The target is a flavin reductase from Micromonosporaceae, or possibly one domain of it.

Target sequence: MPVFPTVAHQPKGNAAVSMHVPVHPVWTCAACGRPWPCPSRQRQLLAEYTDARVSLLVFLSACFVQACADFGTTPAGVLYRRFLAWPHEMPIDPDR

The site is mostly helical and largely nonpolar. It includes target residues V54, L57, V58, F64, V65, A76, Y80 and L84, along with the polar R53, S61 and H88. The binder is a 66-residue minibinder that meets this surface mainly with its second and third helices.

Starting binder: RFLEIIERLKELYRRERDESDREILREAIRRGEGYYRMFREGRISPEALEILEPVFGEALEEMEAR

In silico complex, binder last:
Amino acid sequence: MPVFPTVAHQPKGNAAVSMHVPVHPVWTCAACGRPWPCPSRQRQLLAEYTDARVSLLVFLSACFVQACADFGTTPAGVLYRRFLAWPHEMPIDPDR
Amino acid sequence: RFLEIIERLKELYRRERDESDREILREAIRRGEGYYRMFREGRISPEALEILEPVFGEALEEMEAR
């Protein structure tokens, strides 16, 4: 298949952008449009950081700090709950 | 208070022999020091720093349990 450097990037109309990344500065999910971290990204992060809670917290702390700057007027406690509290709020389901 | 948590992370780093854990500690320390510098510069509010304290405290507890 002949490709130019940008061909690997194929935005399809109904194709989910599988990359659940935040759109700055509004912090919506690029794939689903929900507030980031969306439920899908939350599950991905928990799977990526299995047994690596410290690394997850450090990563999320950076998102929290950036969001504080991007939103400006949103209380820090609101951003804490959105970015840093959700791993504690996940249901305790064995093997799920 | 935040600096005290960072100092305790540094103490763990000095004692930790596992390279993977040392790298985790190094990154947490670097990140925390950056946040405190931003706070001193007025780029992070006192309320945000107060929230980061228990976050880094949880990281410290997790690494201490290893």
């Amino acid at each position: 298949m002949p490709v130019f450097p940008t061909v690997a990037h194929q935005p399809k109309g109904n194709a989910a952008v599988s990359m659940h990344v935040p759109v700055h500065p509004v912090w919506t999910c690029a794939a689903c449009g929900r507030p980031w971290p969306c439920p899908s990204r939350q599950r991905q992060l928990l799977a990526e950081y299995t047994d690596a809670r410290v690394s997850l917290l450090v990563f999320l702390s950076a998102c929290f700090v950036q969001a504080c700057a991007d939103f400006g007027t949103t209380p820090a406690g609101v951003l804490y709950r959105r970015f840093l509290a959700w791993p504690h709020e996940m249901p305790i389901d064995p093997d799920r | 208070r935040f600096l005290e948590i960072i100092e305790r992370l540094k103490e763990l780093y000095r004692r930790e022999r596992d390279e993977s854990d040392r790298e985790i500690l190094r990154e947490a320390i670097r990140r925390g020091e950056g946040y405190y510098r931003m706070f001193r510069e007025g780029r992070i509010s006192p309320e945000a720093l107060e929230i980061l304290e228990p976050v880094f405290g949880e990281a410290l507890e997790e690494m201490e349990a290893r």

All structures and changes in binding described here come from computation, not from measurement. Each mutant is compared with the template, the best design so far, and every substitution is in the binder.

What happens with R31V, E47F and L52M? In helix 2, R31 rests on target V58; in helix 3, E47 grazes target A76 and L52 lies against target F64.

Prediction: The mutant ranks far worse. It has no reliable bound model, so its contacts cannot be read. The added ring at 47 or the reshaped side chain at 52 may disturb the fit, but no substitution can be singled out.

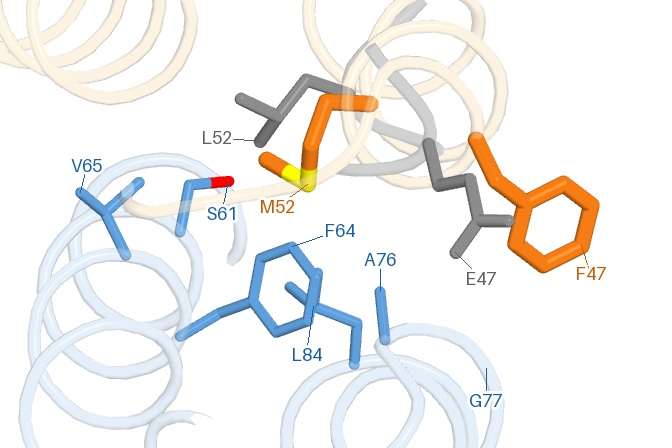
L52M and E47F near target F64, V65 and A76, with old side chains gray, new ones orange and target residues blue. Each close-up shows one of several predicted models, with close polar atoms joined by dashes; the text goes by what most predictions agree on, which may be fewer bonds.

How do R31H, V55F and R66L fare? R31 touches target V58, V55 in helix 3 touches target L84, and the terminal R66 hydrogen-bonds to the backbone of target D51.

Prediction: They rank worse. H31 keeps its contact and F55 adds target L57, but L66 holds nothing steadily. Binder L52 gains target S61, while Y35 loses a hydrogen bond to that serine and I44 leaves target V65. The larger ring at 55 may shift the binder.

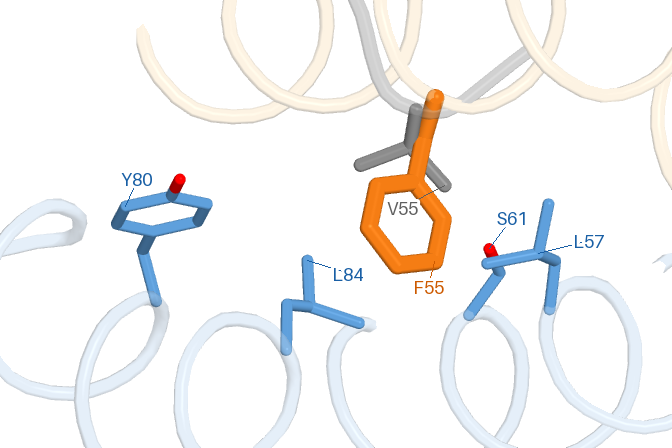
V55F with target L57, Y80 and L84.

What about M38L, A48Y and L52I? M38 in helix 2 only brushes target V65, while A48 and L52 in helix 3 both sit on target F64.

Prediction: This combination ranks far worse, and its placement on the target is uncertain. Tyrosine may need more room than alanine's spot offers, and isoleucine branches closer to the backbone than leucine, which could also spoil the fit.

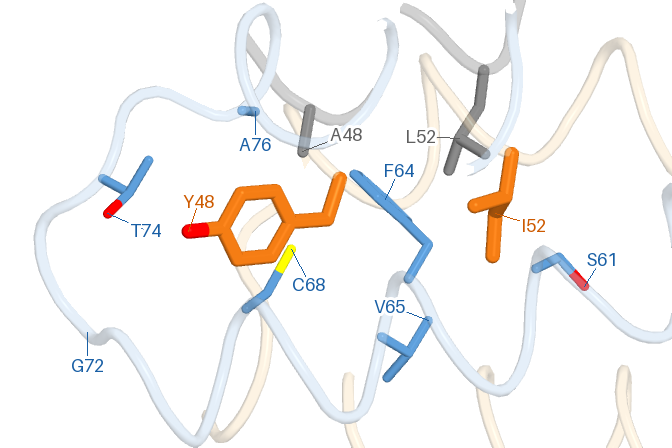
A48Y and L52I with target F64, V65 and C68.

What follows from I51Y, E62F and M63V, all in helix 3? I51 nestles among target F64, A76 and Y80; E62 and M63 touch target V54.

Prediction: The ranking is about the same, so the template stays. Y51 adds target G77 and F62 stays on target V54, but V63 falls away. Binder L52 and V55 gain contacts, while R66 loses its hydrogen bond. Position 51 apparently has room for a ring.

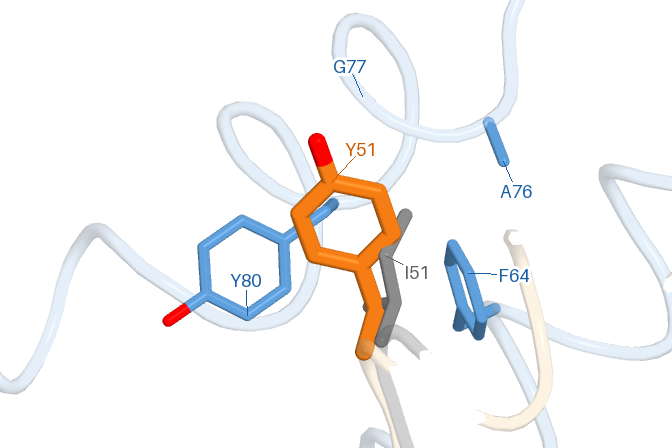
I51Y with target F64, A76, G77 and Y80.

What do I24T and M63Q do? I24 in helix 2 and M63 both lean on target V54.

Prediction: The mutant ranks level with the template and is set aside. Both new side chains still reach target V54, though binder R66 loses its hydrogen bond. This patch seems to accept polar residues that offer some carbon surface.

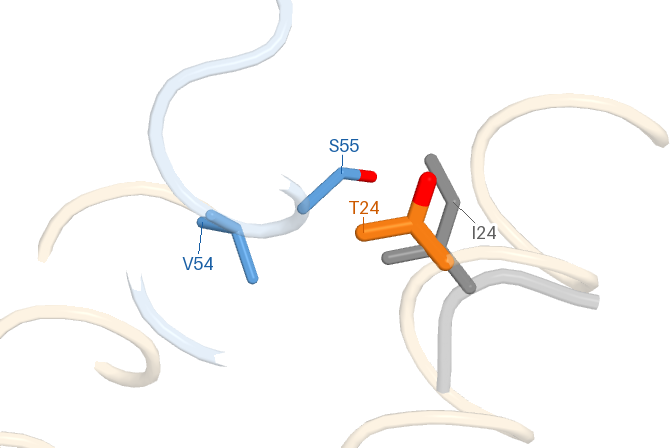
I24T beside target V54 and S55.

How about Y35F, I44L and L49I? Y35 in helix 2 packs against target S61 and V65, and hydrogen-bonds to S61 and the backbone of S61 and A62. The loop residue I44 touches target V65; L49 in helix 3 has no lasting contact.

Prediction: The ranking hardly moves, and the template stands. F35 covers target S61, A62 and V65 without hydrogen bonds, L44 keeps its contact, and I49 makes none. Binder R31 gains target A62, and L52 gains target S61. Extra packing may offset the missing hydroxyl.

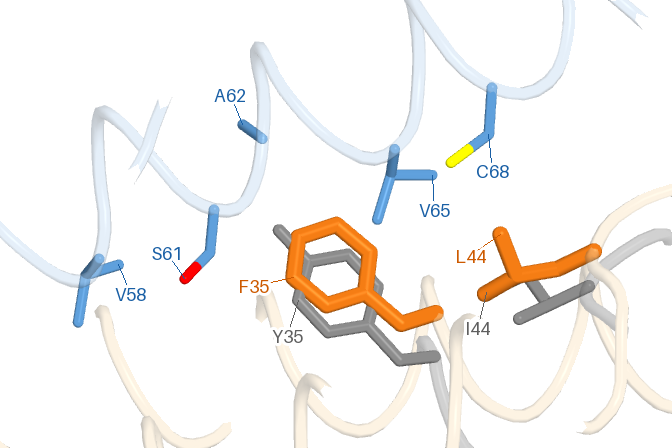
Y35F and I44L with target S61, A62 and V65.

What if Y35N comes with I24T and E62I? Y35 bonds and packs around target S61, A62 and V65, while I24 and E62 touch target V54.

Prediction: These rank about even with the template, which is retained. N35 still bonds to target S61 and touches V65, T24 keeps its contact, and I62 adds target R53. Binder R31, L52 and F56 gain contacts as R66 loses its bond, perhaps making up for the smaller residue at 35.

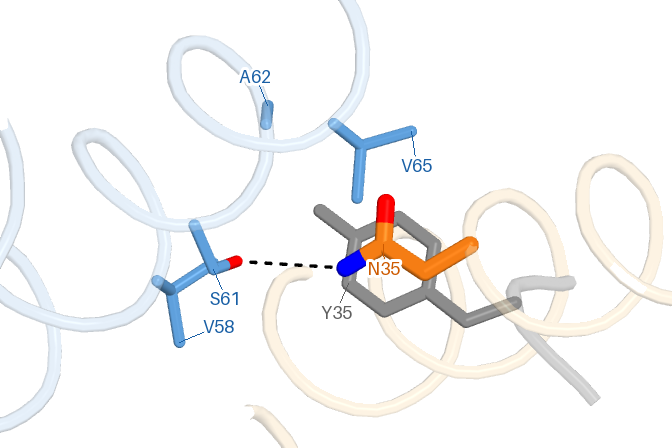
Y35N with target S61, A62 and V65.

What comes of E47K and V55I? E47 skims target A76, and V55 rests on target L84.

Prediction: There is no real change in rank, and neither is kept. Both positions hold the same contacts, while binder I44 and R66 lose theirs. The charge reversal is probably tolerated because residue 47 is peripheral.

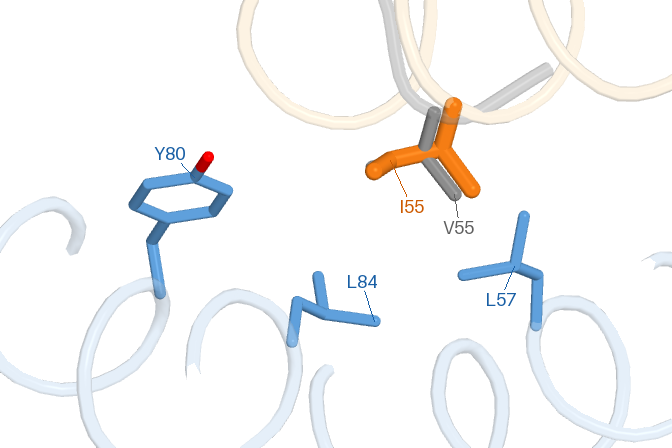
V55I with target L57, Y80 and L84.

Where do R31V, P54M and E62I lead? R31 lies on target V58 and E62 on target V54; P54 in helix 3 makes no steady contact.

Prediction: The mutant ranks better and becomes the template. V31 keeps target V58, M54 reaches target Y80, and I62 touches target R53 and V54. Replacing proline may steady the helix while adding nonpolar contact, though the three share the credit. R31V evidently need not cause the collapse seen in the first mutant.

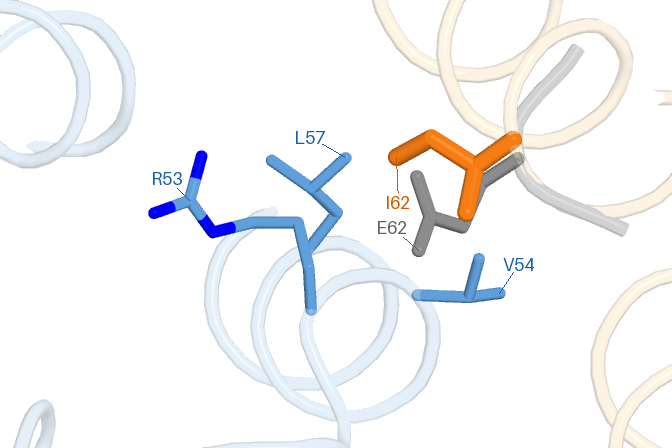
E62I with target R53, V54 and L57.

What is the effect of E27R, E50A and M63Q? E27 in helix 2 and E50 in helix 3 have no stable target contact, and M63 touches target V54.

Prediction: Together they rank better, and all are carried forward. R27 just grazes target V58, A50 stays clear, and Q63 keeps target V54. The contacts explain little. M63Q was earlier part of a neutral mutant, so removing the glutamates may matter more.

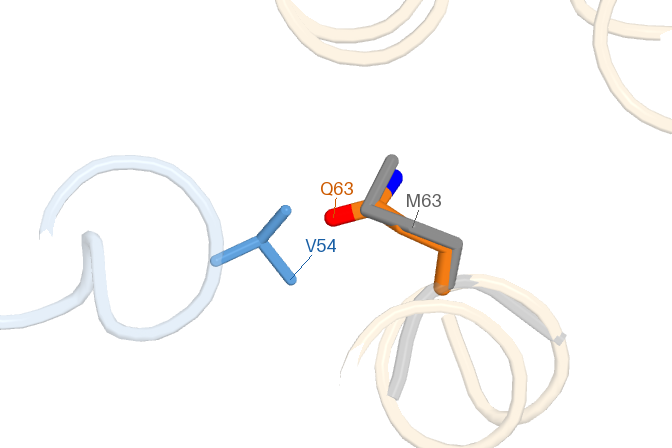
M63Q beside target V54.

How does Y35F fare alongside S20E and E64R? Y35 has its hydrogen bonds and packing around target S61, while S20 in helix 2 and E64 in helix 3 do not engage the target.

Prediction: The result ranks about the same, leaving the template in place. F35 again packs on target S61, A62 and V65, and the other two make no steady contact. The tyrosine hydroxyl appears dispensable.

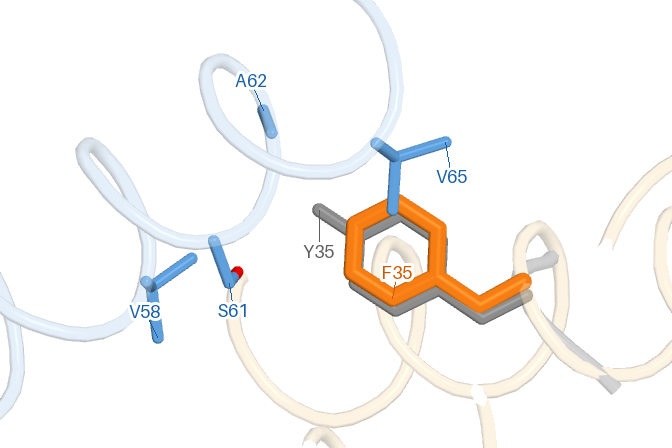
Y35F with target S61, A62 and V65.

What happens with Y35W, A48F and E58L? Y35 sits over target S61 and V65, A48 on target F64, and E58 in helix 3 on target L57.

Prediction: The mutant ranks far worse, with no dependable binding position. A ring at 48 again accompanies a large drop, suggesting crowding against target F64. The bulkier tryptophan or the lost carboxylate could also contribute.

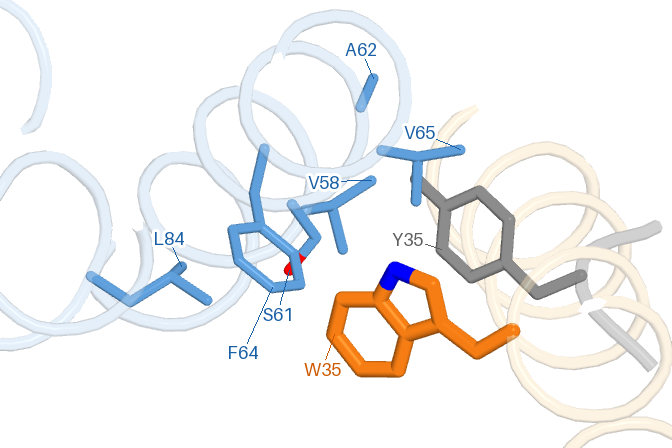
Y35W with target S61, A62, F64 and V65.

What about E7R, M54G and Q63M? E7 in helix 1 has no steady contact, M54 lies on target Y80, and Q63 on target V54.

Prediction: This set ranks worse. R7 stays clear and M63 keeps its contact, but G54 no longer reaches target Y80. Glycine is the likeliest cause, since it removes that packing and, like the original proline, favors helices poorly.

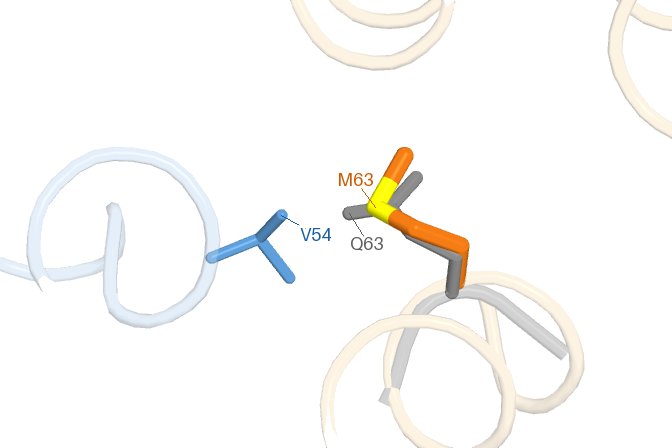
Q63M beside target V54.

What do E11A, E16T and E53T bring? These glutamates, in helix 1, the following loop and helix 3, have no steady target contacts.

Prediction: The mutant ranks better and takes over as template. The new residues make no steady contacts either, so the interface does not explain the gain. An effect on the binder's fold or charge is possible.

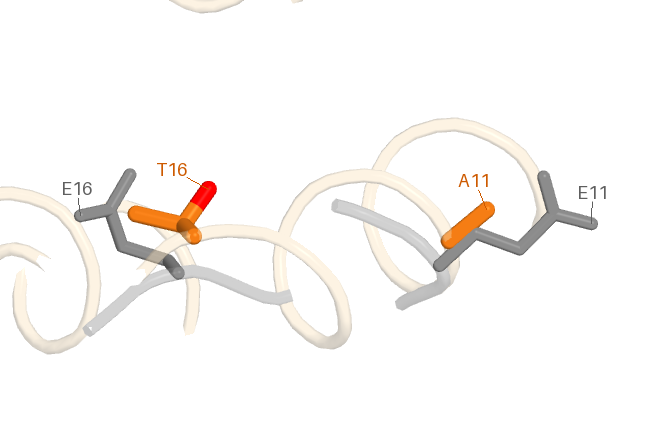
E11A and E16T, with no target residue near enough to draw.

What follows from R1S and R17T? R1 at the start of the chain and R17 in a loop form no lasting contact with the target.

Prediction: The pair ranks better, and both join the template. Neither new residue engages the target, so contacts again offer no explanation. Since positive charges are removed this time, a simple preference for a more positive binder seems unlikely.

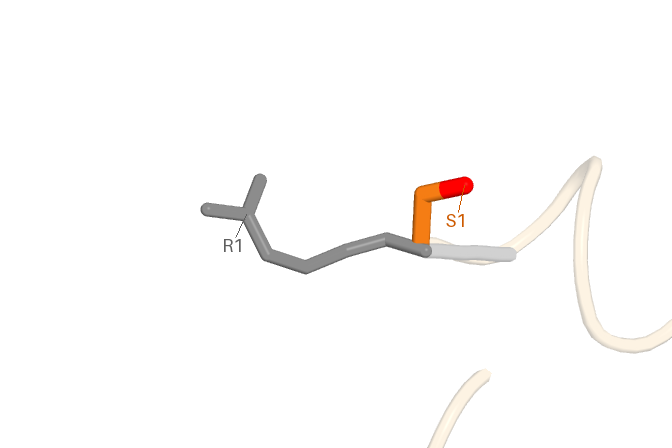
R1S, with no target residue close enough to show.

How do E47V, L52Y and E58M fare? In this template, E47 touches target A76, L52 packs against target F64 and V65, and E58 lies on target L57 and hydrogen-bonds to H88.

Prediction: They rank far worse, and no trustworthy complex emerges. Tyrosine may overfill leucine's place, and methionine cannot replace glutamate's hydrogen bond. Every mutant altering 52 or 58 drops sharply, although neither position is ever changed alone.

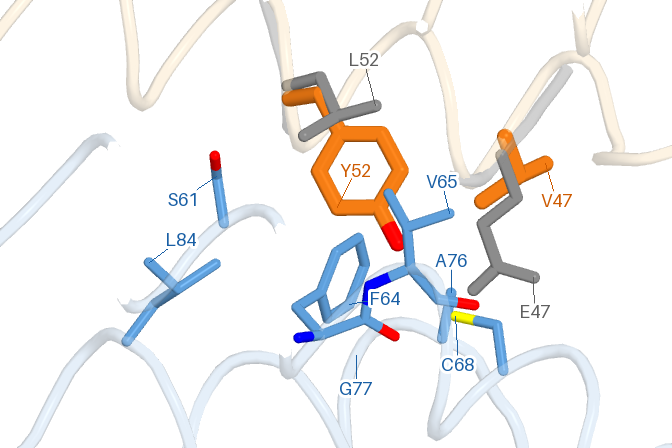
L52Y and E47V laid onto the template's pose, with target F64, V65 and A76.

The best design overall is the template completed by R1S and R17T, which also carries E11A, E16T, E27R, R31V, E50A, E53T, P54M, E62I and M63Q. It ranks far better than the start, and its predicted interface is confident.

Final binder: SFLEIIERLKALYRRTTDESDREILRRAIRVGEGYYRMFREGRISPEALAILTMVFGEALEIQEAR

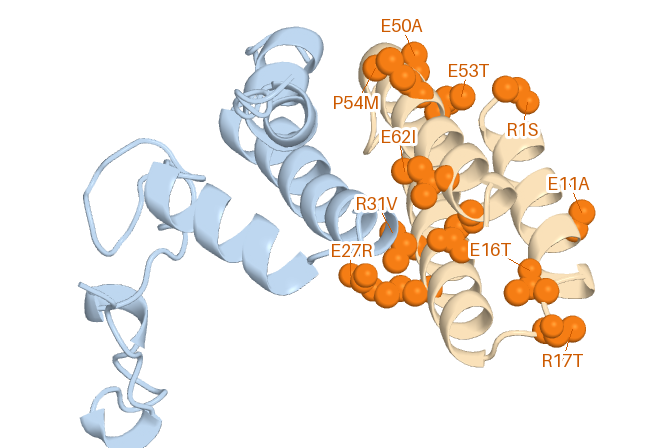
The final complex, with the target pale blue, the binder pale orange and side chains that differ from the start as orange spheres.

What does this target want from a binder? The predictions favor a mostly nonpolar helix 3 face, with small A48 and leucine at 52 against target F64, I51 and M54 against target Y80, and an aliphatic residue at 55 against target L57 and L84. They also favor keeping binder E58 beside target H88. Because substitutions come in groups, these individual preferences are inferences.

Other positions look more flexible. Binder 35 accepts tyrosine, phenylalanine or asparagine near target S61, with M38 and I44 helping to cover target V65. Binder V31 suffices on target V58, while I24, A59, I62 and Q63 surround target V54, a patch that tolerates some polarity. Away from the interface, several swaps from charged to small neutral residues accompany predicted gains.

The predictions argue against rings at binder 48, replacing L52 or E58, and glycine or proline at 54. Tryptophan at 35, phenylalanine at 55 and nonpolar residues at 47 also call for caution, since they appear only in mutants that rank worse.